A lysine on one strand of replication factor A protein 3, from Zoopagomycota, was the meeting point for four side chains of a nanobody: a tyrosine, an asparagine and two acids. The structures and the gains, losses and ties described here all came from computation, and none was measured.

The target: MEKPTPRVNSGMLPQYTNTSVRLVGKVLQVQGTKAILEASDHGKVNIDLMPENNFGTQYVEVIGLVQDGRSIQEYSSCNLGDNFDLGNYNKLVELSQKYQGLFQ

The starting nanobody: QVQLVESGGGLVQAGGSLRLSCAASGNVSNIVSMGWYRQTPGSQRELVATIFFNTNPIAGNTNYVDSVKGRFTISGDNAKNTVYLQMSSLKPEDTAVYYCNLDYDDEGSTIFDEYWGQGTQVTVSS

The two are predicted to dock like this:
């Protein structure tokens, strides 16, 4: 990958369709290979999970491909624990969008 | 396919209460969650509350946005495929169109199928 994967929240997904993104969220539901996260802007994000996915904490980071402007096909993920500050993360997301040339 | 019918919106004075209802009909065999979002003009729909009907060892059975915790309660009647939002201590900033939302597990899909109601207006006057 020639540049950093952009950090996004749910409202930004439509502009990243068919692009790889990084999204942190609170796990709301996992069933089979399907999940729902609450993104840092409190929107719903659907995740198409890898078969070997191992979500194990309330907060996770997902890297994956945005599909149809509203879902992410997971490439990888990591557990962030149960005490993640999603509000501060959303400030980072908004700053990264505002200063996009600095985060490339 | 699933249809959602919302009711219970209206005009109420600040400090008052309302109860929203949303009934699901049609193919309701695999509903995994129901909930409420709200929207003001010029903004994205915001999560208000969700209730999950499946066991989730990571997340609890309900989720609320912080601004409504202690004031709003979501509950469900699984036998009727109906969700309720009890809204208390209403504030003018709760004024919005409230939408019922439903996630459905269609085994032919890679993500949950999403259904929305038409919305019901809640107006809180000061």
């Amino acid at each position: 990958m020639e540049k950093p994967t952009p950090r996004v929240n749910s409202g930004m997904l439509p502009q990243y369709t068919n692009t790889s993104v990084r999204l942190v969220g609170k796990v709301l539901q996992v069933q089979g290979t399907k999940a729902i996260l609450e993104a840092s802007d409190h929107g719903k994000v659907n995740i198409d999970l890898m078969p070997e996915n191992n979500f194990g904490t309330q907060y996770v980071e997902v890297i994956g491909l945005v599909q149809d402007g509203r879902s992410i096909q997971e490439y990888s993920s990591c557990n962030l624990g149960d005490n993640f500050d999603l509000g501060n993360y959303n400030k980072l997301v908004e700053l990264s969008q505002k200063y996009q040339g600095l985060f490339q | 396919q699933v249809q959602l019918v919302e009711s219970g919106g209206g005009l109420v004075q600040a400090g008052g209460s309302l109860r929203l209802s949303c009934a699901a009909s049609g193919n309701v065999s695999n509903i995994v969650s129901m909930g409420w979002y709200r929207q003001t003009p010029g903004s994205q729909r915001e999560l208000v509350a969700t209730i999950f009907f499946n066991t989730n060892p990571i997340a609890g059975n309900t989720n609320y946005v912080d601004s409504v915790k202690g004031r709003f309660t979501i509950s469900g009647d699984n036998a009727k495929n109906t969700v309720y939002l009890q809204m208390s201590s209403l504030k003018p900033e709760d004024t919005a169109v409230y939408y019922c939302n439903l996630d459905y597990d269609d085994e032919g899909s890679t993500i949950f199928d999403e259904y929305w109601g038409q919305g019901t207006q809640v107006t809180v006057s000061s």

Residues are numbered sequentially along each chain, without an antibody numbering scheme. That lysine was the target's Lys44. The nanobody's CDR3 lay across it and the target's Lys34 and Ile36, while CDR2 covered Val27 to Gln31 and the loop from Phe55 to Gln58. Every substitution was made in the binder, and each variant was built on and compared with the reference, the best design up to that point.

## N54T

Asn54 in CDR2 hydrogen-bonded to the target's Gln31. With threonine in its place, predicted binding was unchanged. Thr54 bonded to both Gln29 and Gln31 of the target, but the binder's Asn56 lost its own bond to Gln29, so the exchange probably evened out. The starting design remained the reference.

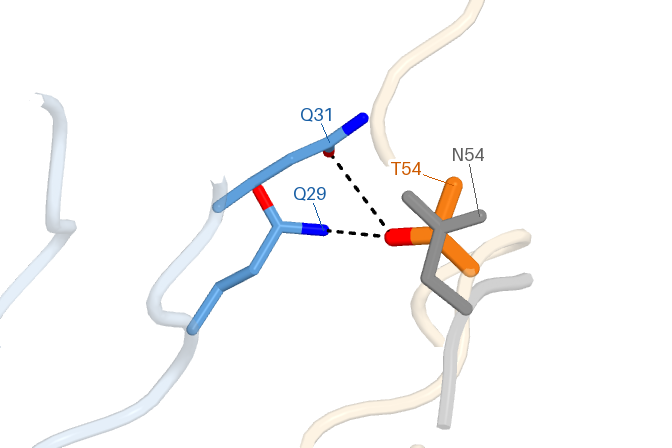
N54T beside the target's Gln29 and Gln31, with the old side chain gray, the new one orange and target residues blue. The close-ups each come from a single predicted structure, whose polar contacts are dashed; some don't hold up in repeat predictions, and the text doesn't count them.

## D106N/I111P

In CDR3, the backbone of Asp106 bonded to the target's Lys34, and Ile111 rested against the target's Asn46, Asp48 and Ser71. Replacing both left predicted binding unchanged. Asn106 only grazed Lys34, though the backbone of the binder's Gly108 picked up a bond to it. Pro111 exchanged Asp48 for the target's Arg70, and the binder's Phe112 lost some packing while gaining a backbone bond. The loop seems to have found an equivalent arrangement.

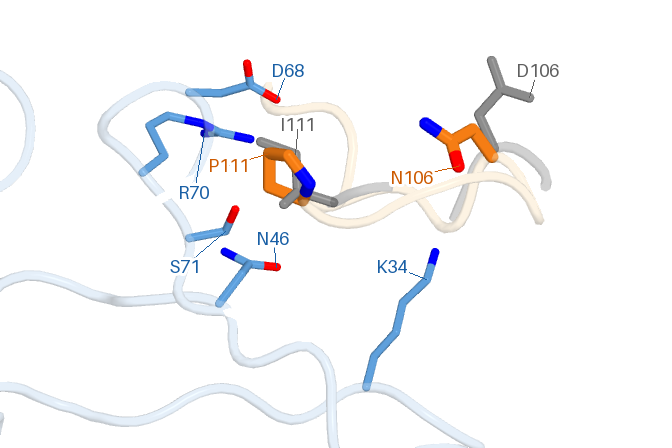
D106N/I111P near the target's Lys34, Asn46, Arg70 and Ser71, with the old binder superimposed on the new pose.

## D106N

This variant changed only Asp106, whose link to the target's Lys34 ran through its backbone. Predicted binding again held level. Asn106 made the same bond, which suggests that the negative charge contributed little here.

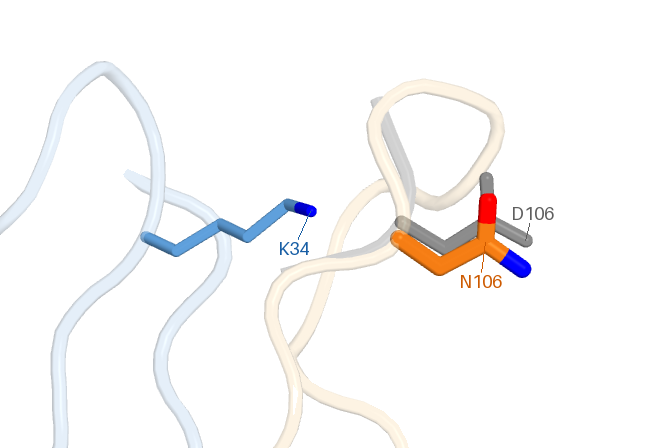
D106N next to the target's Lys34.

## I58L

Ile58 of CDR2 nestled against the target's Val27 and the loop from Phe55 to Gln58. Leucine made no appreciable difference to predicted binding. It kept most of the packing and formed a backbone hydrogen bond to Gln58, while the binder's Asn56 let go of the target's Gln29. In this background, either hydrophobic isomer apparently fitted.

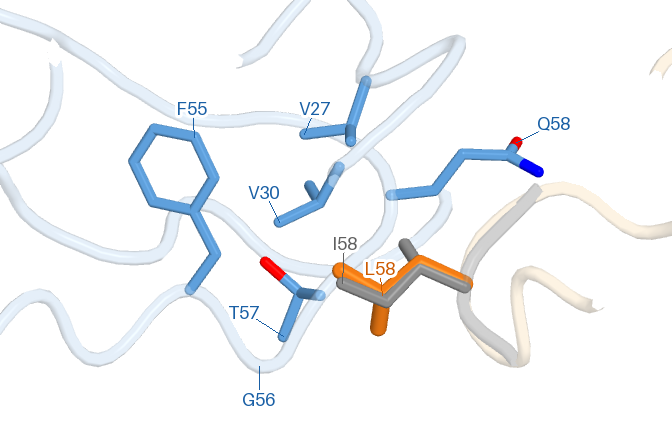
I58L among the target's Val27, Val30 and Phe55 to Gln58.

## T110I

Thr110 in CDR3 lay against the target's Asp48. After the switch to isoleucine, predicted binding was unchanged, although the pose shifted. Ile110 packed against the target's Lys34 and Ile36, and the binder's Asp105 lost its bonds to Gln31 and Lys34. New hydrophobic contact may have made up for the lost polar ones.

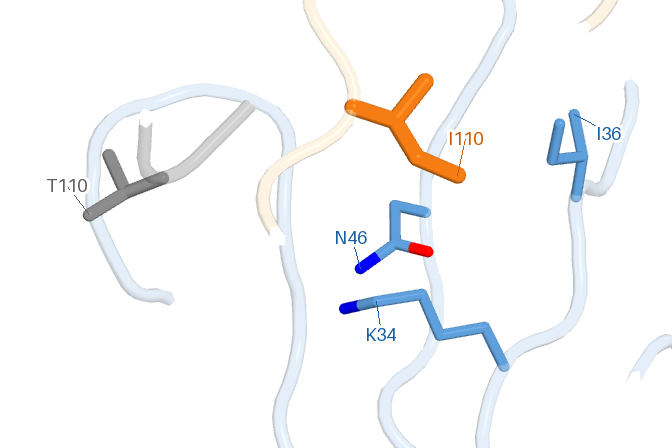
T110I near the target's Lys34, Ile36 and Asn46, with the old binder superimposed on the new pose.

## D103I/F112Q

Two well-connected CDR3 residues changed together. Asp103 formed a salt bridge with the target's Lys44 and touched Ile36, while Phe112 spread over the target's Gln29, Gln31, Lys34, Ala35 and Ile36. Predicted binding was sharply reduced, and the binder could no longer be placed reliably. Losing either a charge pair or a broad aromatic surface could be responsible, and this variant did not separate them.

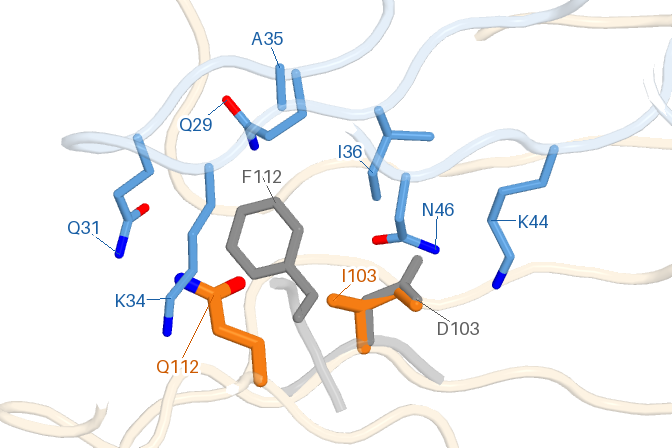
D103I/F112Q overlaid on the reference pose, with target residues including Lys34, Ile36 and Lys44.

## N56K/S109G

Asn56 in CDR2 hydrogen-bonded to the target's Gln29 and the backbone of Leu28, and Ser109 in CDR3 used its own backbone to bond to the target's Lys34. The pair reduced predicted binding greatly, leaving no dependable pose to inspect. Lysine may have been too long to replace the asparagine's bonds, or glycine may have loosened CDR3.

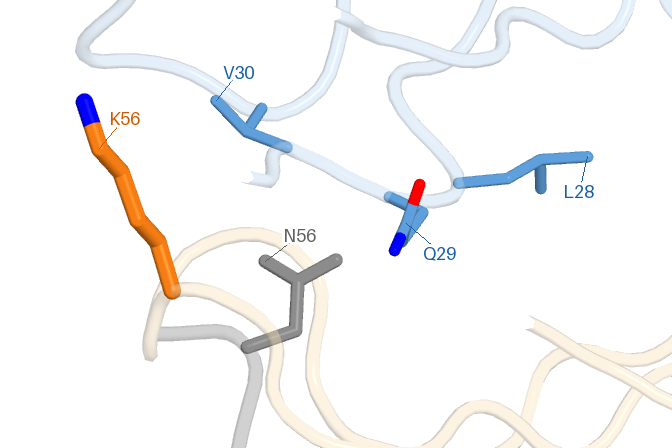
N56K beside the target's Leu28, Gln29 and Val30.

## I111A/E114D

Both substitutions shortened CDR3 side chains: Ile111, on the target's Asn46, Asp48 and Ser71, and Glu114, which packed against and paired with the target's Lys44. Predicted binding stayed about the same. Ala111 made only glancing contact, while Asp114 preserved the salt bridge. Bulk at position 111 looked dispensable, and the shorter acid could still reach the lysine.

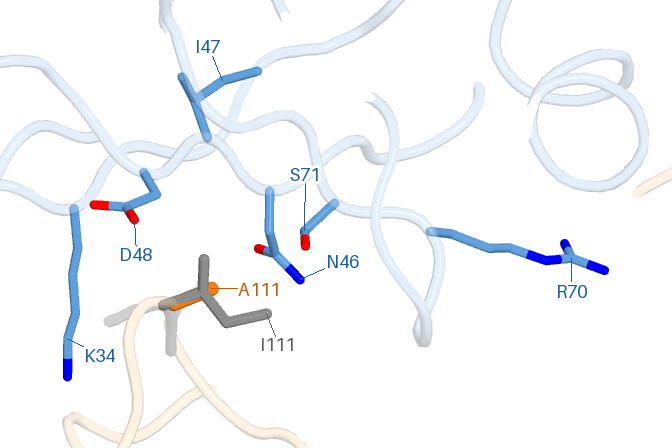
I111A with the target's Lys34, Asn46 to Asp48, Arg70 and Ser71.

## I111V

Valine trimmed one carbon from Ile111, on the same polar target patch of Asn46, Asp48 and Ser71. Predicted binding was improved, and this variant became the reference. Val111 kept the first two contacts and dropped Ser71, while the binder's Val32 and Asn56 gained packing against the target's Gln29. Valine may have let the binder settle while keeping packing that alanine gave up, but the contacts offer no firm explanation.

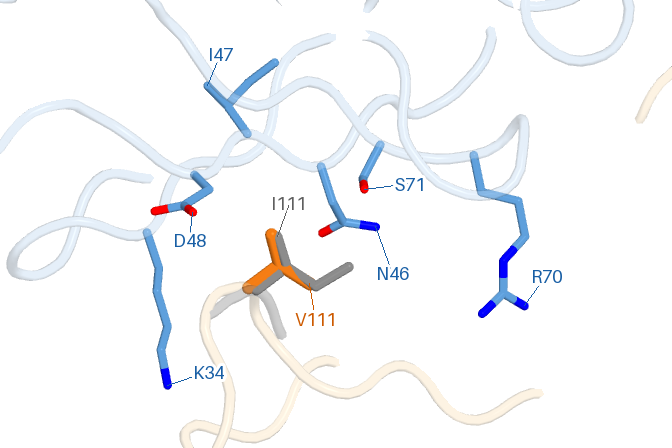
I111V with the target's Lys34, Asn46 to Asp48, Arg70 and Ser71.

## F52L/D106N

Phe52 in CDR2 leaned on the target's Leu28 and Gln29, and Asp106 made its backbone bond to the target's Lys34. Together, the substitutions improved predicted binding by a large margin, and both joined I111V in the reference.

Asn106 kept its bond, and Leu52 touched only Gln29. The binder's Leu47 now packed against Leu28, while Asn54 and the backbone of Val32 gained hydrogen bonds to Gln29. Removing the ring may have let these residues approach the strand. Since D106N alone had been neutral on the starting design, F52L is the likelier cause, though it was never tested alone.

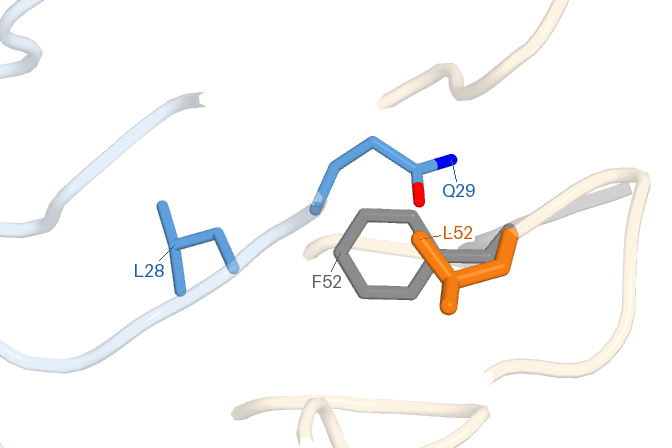
F52L against the target's Leu28 and Gln29.

## I58L/T110N

Ile58 now packed against the target's Val27 and Phe55 to Thr57, and Thr110 still touched the target's Asp48. Changing both left predicted binding much reduced. Asn110 stayed on Asp48, but Leu58 lost the packing and had only a backbone bond to the target's Gln58. The binder's framework residue Gln44 also lost bonds to the target's Ser10 and Gly11. Because I58L had been tolerated earlier, the cost may reflect T110N, the new background or the combination.

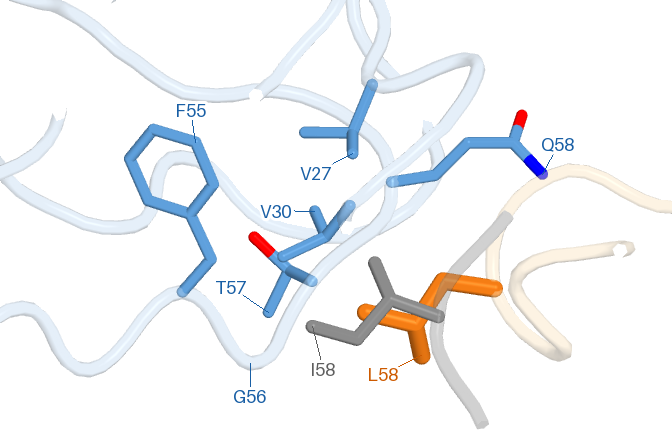
I58L with the target's Val27, Val30 and Phe55 to Gln58.

## D103N

Asparagine removed the charge but kept the shape of Asp103, which touched the target's Ile36 and paired with Lys44. Predicted binding was severely reduced, and no trustworthy pose emerged. With isoleucine at this position also part of a large loss, the simplest inference is that the salt bridge anchored the interface.

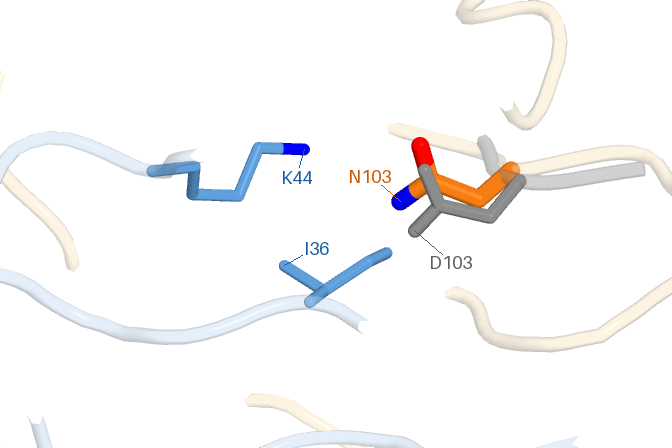
D103N beside the target's Ile36 and Lys44.

## I58S

A small polar serine replaced Ile58, which sat on the target's Val27 and Phe55 to Thr57. The result was a large reduction in predicted binding. Ser58 made no lasting contact, and the binder's Val32 and Gln44 lost hydrogen bonds elsewhere. Hydrophobic packing here probably helped hold the whole binder in position.

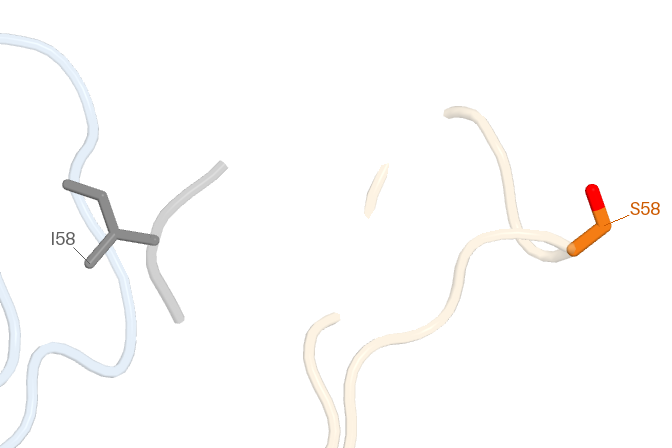
I58S, with the old binder superimposed on the new pose and no target residue near enough to draw.

## D105E

Asp105 in CDR3 both hydrogen-bonded to the target's Gln31 and formed a salt bridge with Lys34. Lengthening it by one carbon reduced predicted binding steeply. Glu105 kept the salt bridge but missed Gln31, and several framework contacts disappeared, including the binder's Leu47 on the target's Leu28. Charge alone was evidently not enough, and the longer side chain may have nudged the binder out of place.

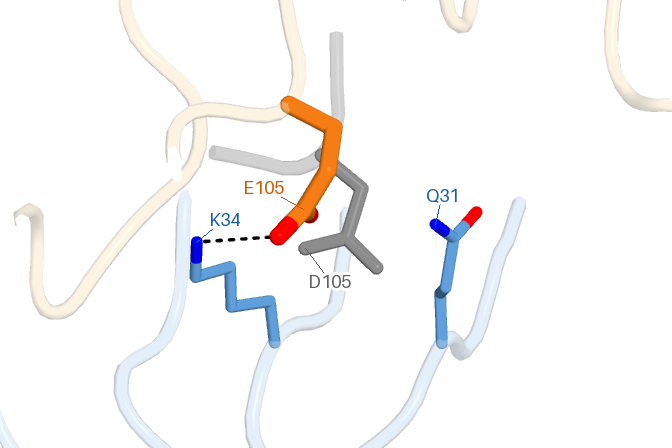
D105E with the target's Gln31 and Lys34.

## D105N/T110E

This variant neutralized Asp105, partner of the target's Gln31 and Lys34, and put an acid in place of Thr110, beside the target's Asp48. Predicted binding was strongly reduced. Asn105 made just a hydrogen bond to Lys34, and Glu110 brought its negative charge close to Asp48. The lost attraction and the new repulsion are both plausible causes.

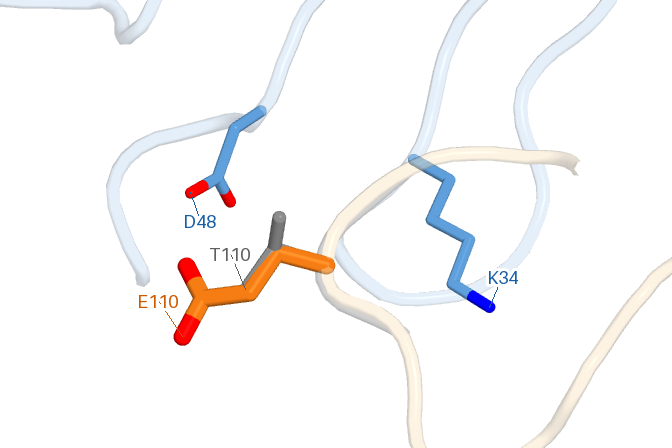
T110E near the target's Lys34 and Asp48.

## V28I/N54E

Val28 in CDR1 had no consistent contact with the target, whereas Asn54 hydrogen-bonded to the target's Gln29 and Gln31. With both replaced, predicted binding was improved, and the variant became the reference. Ile28 stayed clear of the interface, and Glu54 bonded to the two glutamines through its backbone. The binder's Val32 regained packing against Gln29, while Asp105 lost its bond to Gln31. These contacts do not clearly explain the gain or show which substitution produced it.

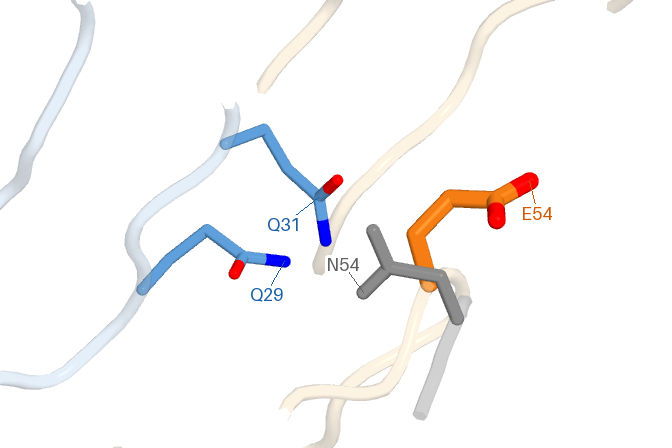
N54E beside the target's Gln29 and Gln31.

## The resulting design

The best design overall carried V28I/F52L/N54E/D106N/I111V. Its predicted binding was greatly improved over the start, and its interface was modelled with confidence.

Its sequence: QVQLVESGGGLVQAGGSLRLSCAASGNISNIVSMGWYRQTPGSQRELVATILFETNPIAGNTNYVDSVKGRFTISGDNAKNTVYLQMSSLKPEDTAVYYCNLDYDNEGSTVFDEYWGQGTQVTVSS

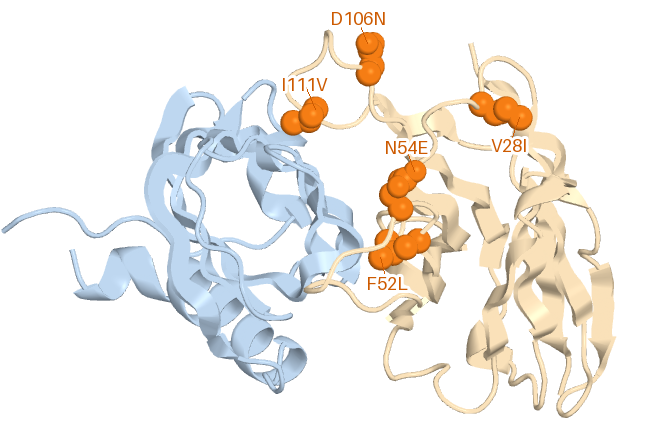
The final complex, with the target pale blue, the binder pale orange and the side chains that differ from the start as orange spheres.

## What this target wants

The predictions favored acids facing the target's two lysines. The clearest case was the binder's Asp103 opposite Lys44, supported by an acid at position 114, where either length seemed acceptable. Opposite Lys34, they preferred the short Asp105 to glutamate. Position 106 bonded through its backbone and needed no charge.

They also favored hydrophobic side chains of the right size: Ile58 against the target's Val27 and Phe55 loop, a compact Val111 by Asn46 and Asp48, and probably leucine over phenylalanine at position 52, beside the hydrogen-bonding partners Gln29 and Gln31. The binder's Phe112, Asn56 and Ser109 look worth keeping, though each was changed only as part of a pair.

The predictions argued against neutralizing Asp103, lengthening Asp105 or making position 58 small and polar. With less certainty, they also argued against placing an acid at position 110, next to the target's Asp48.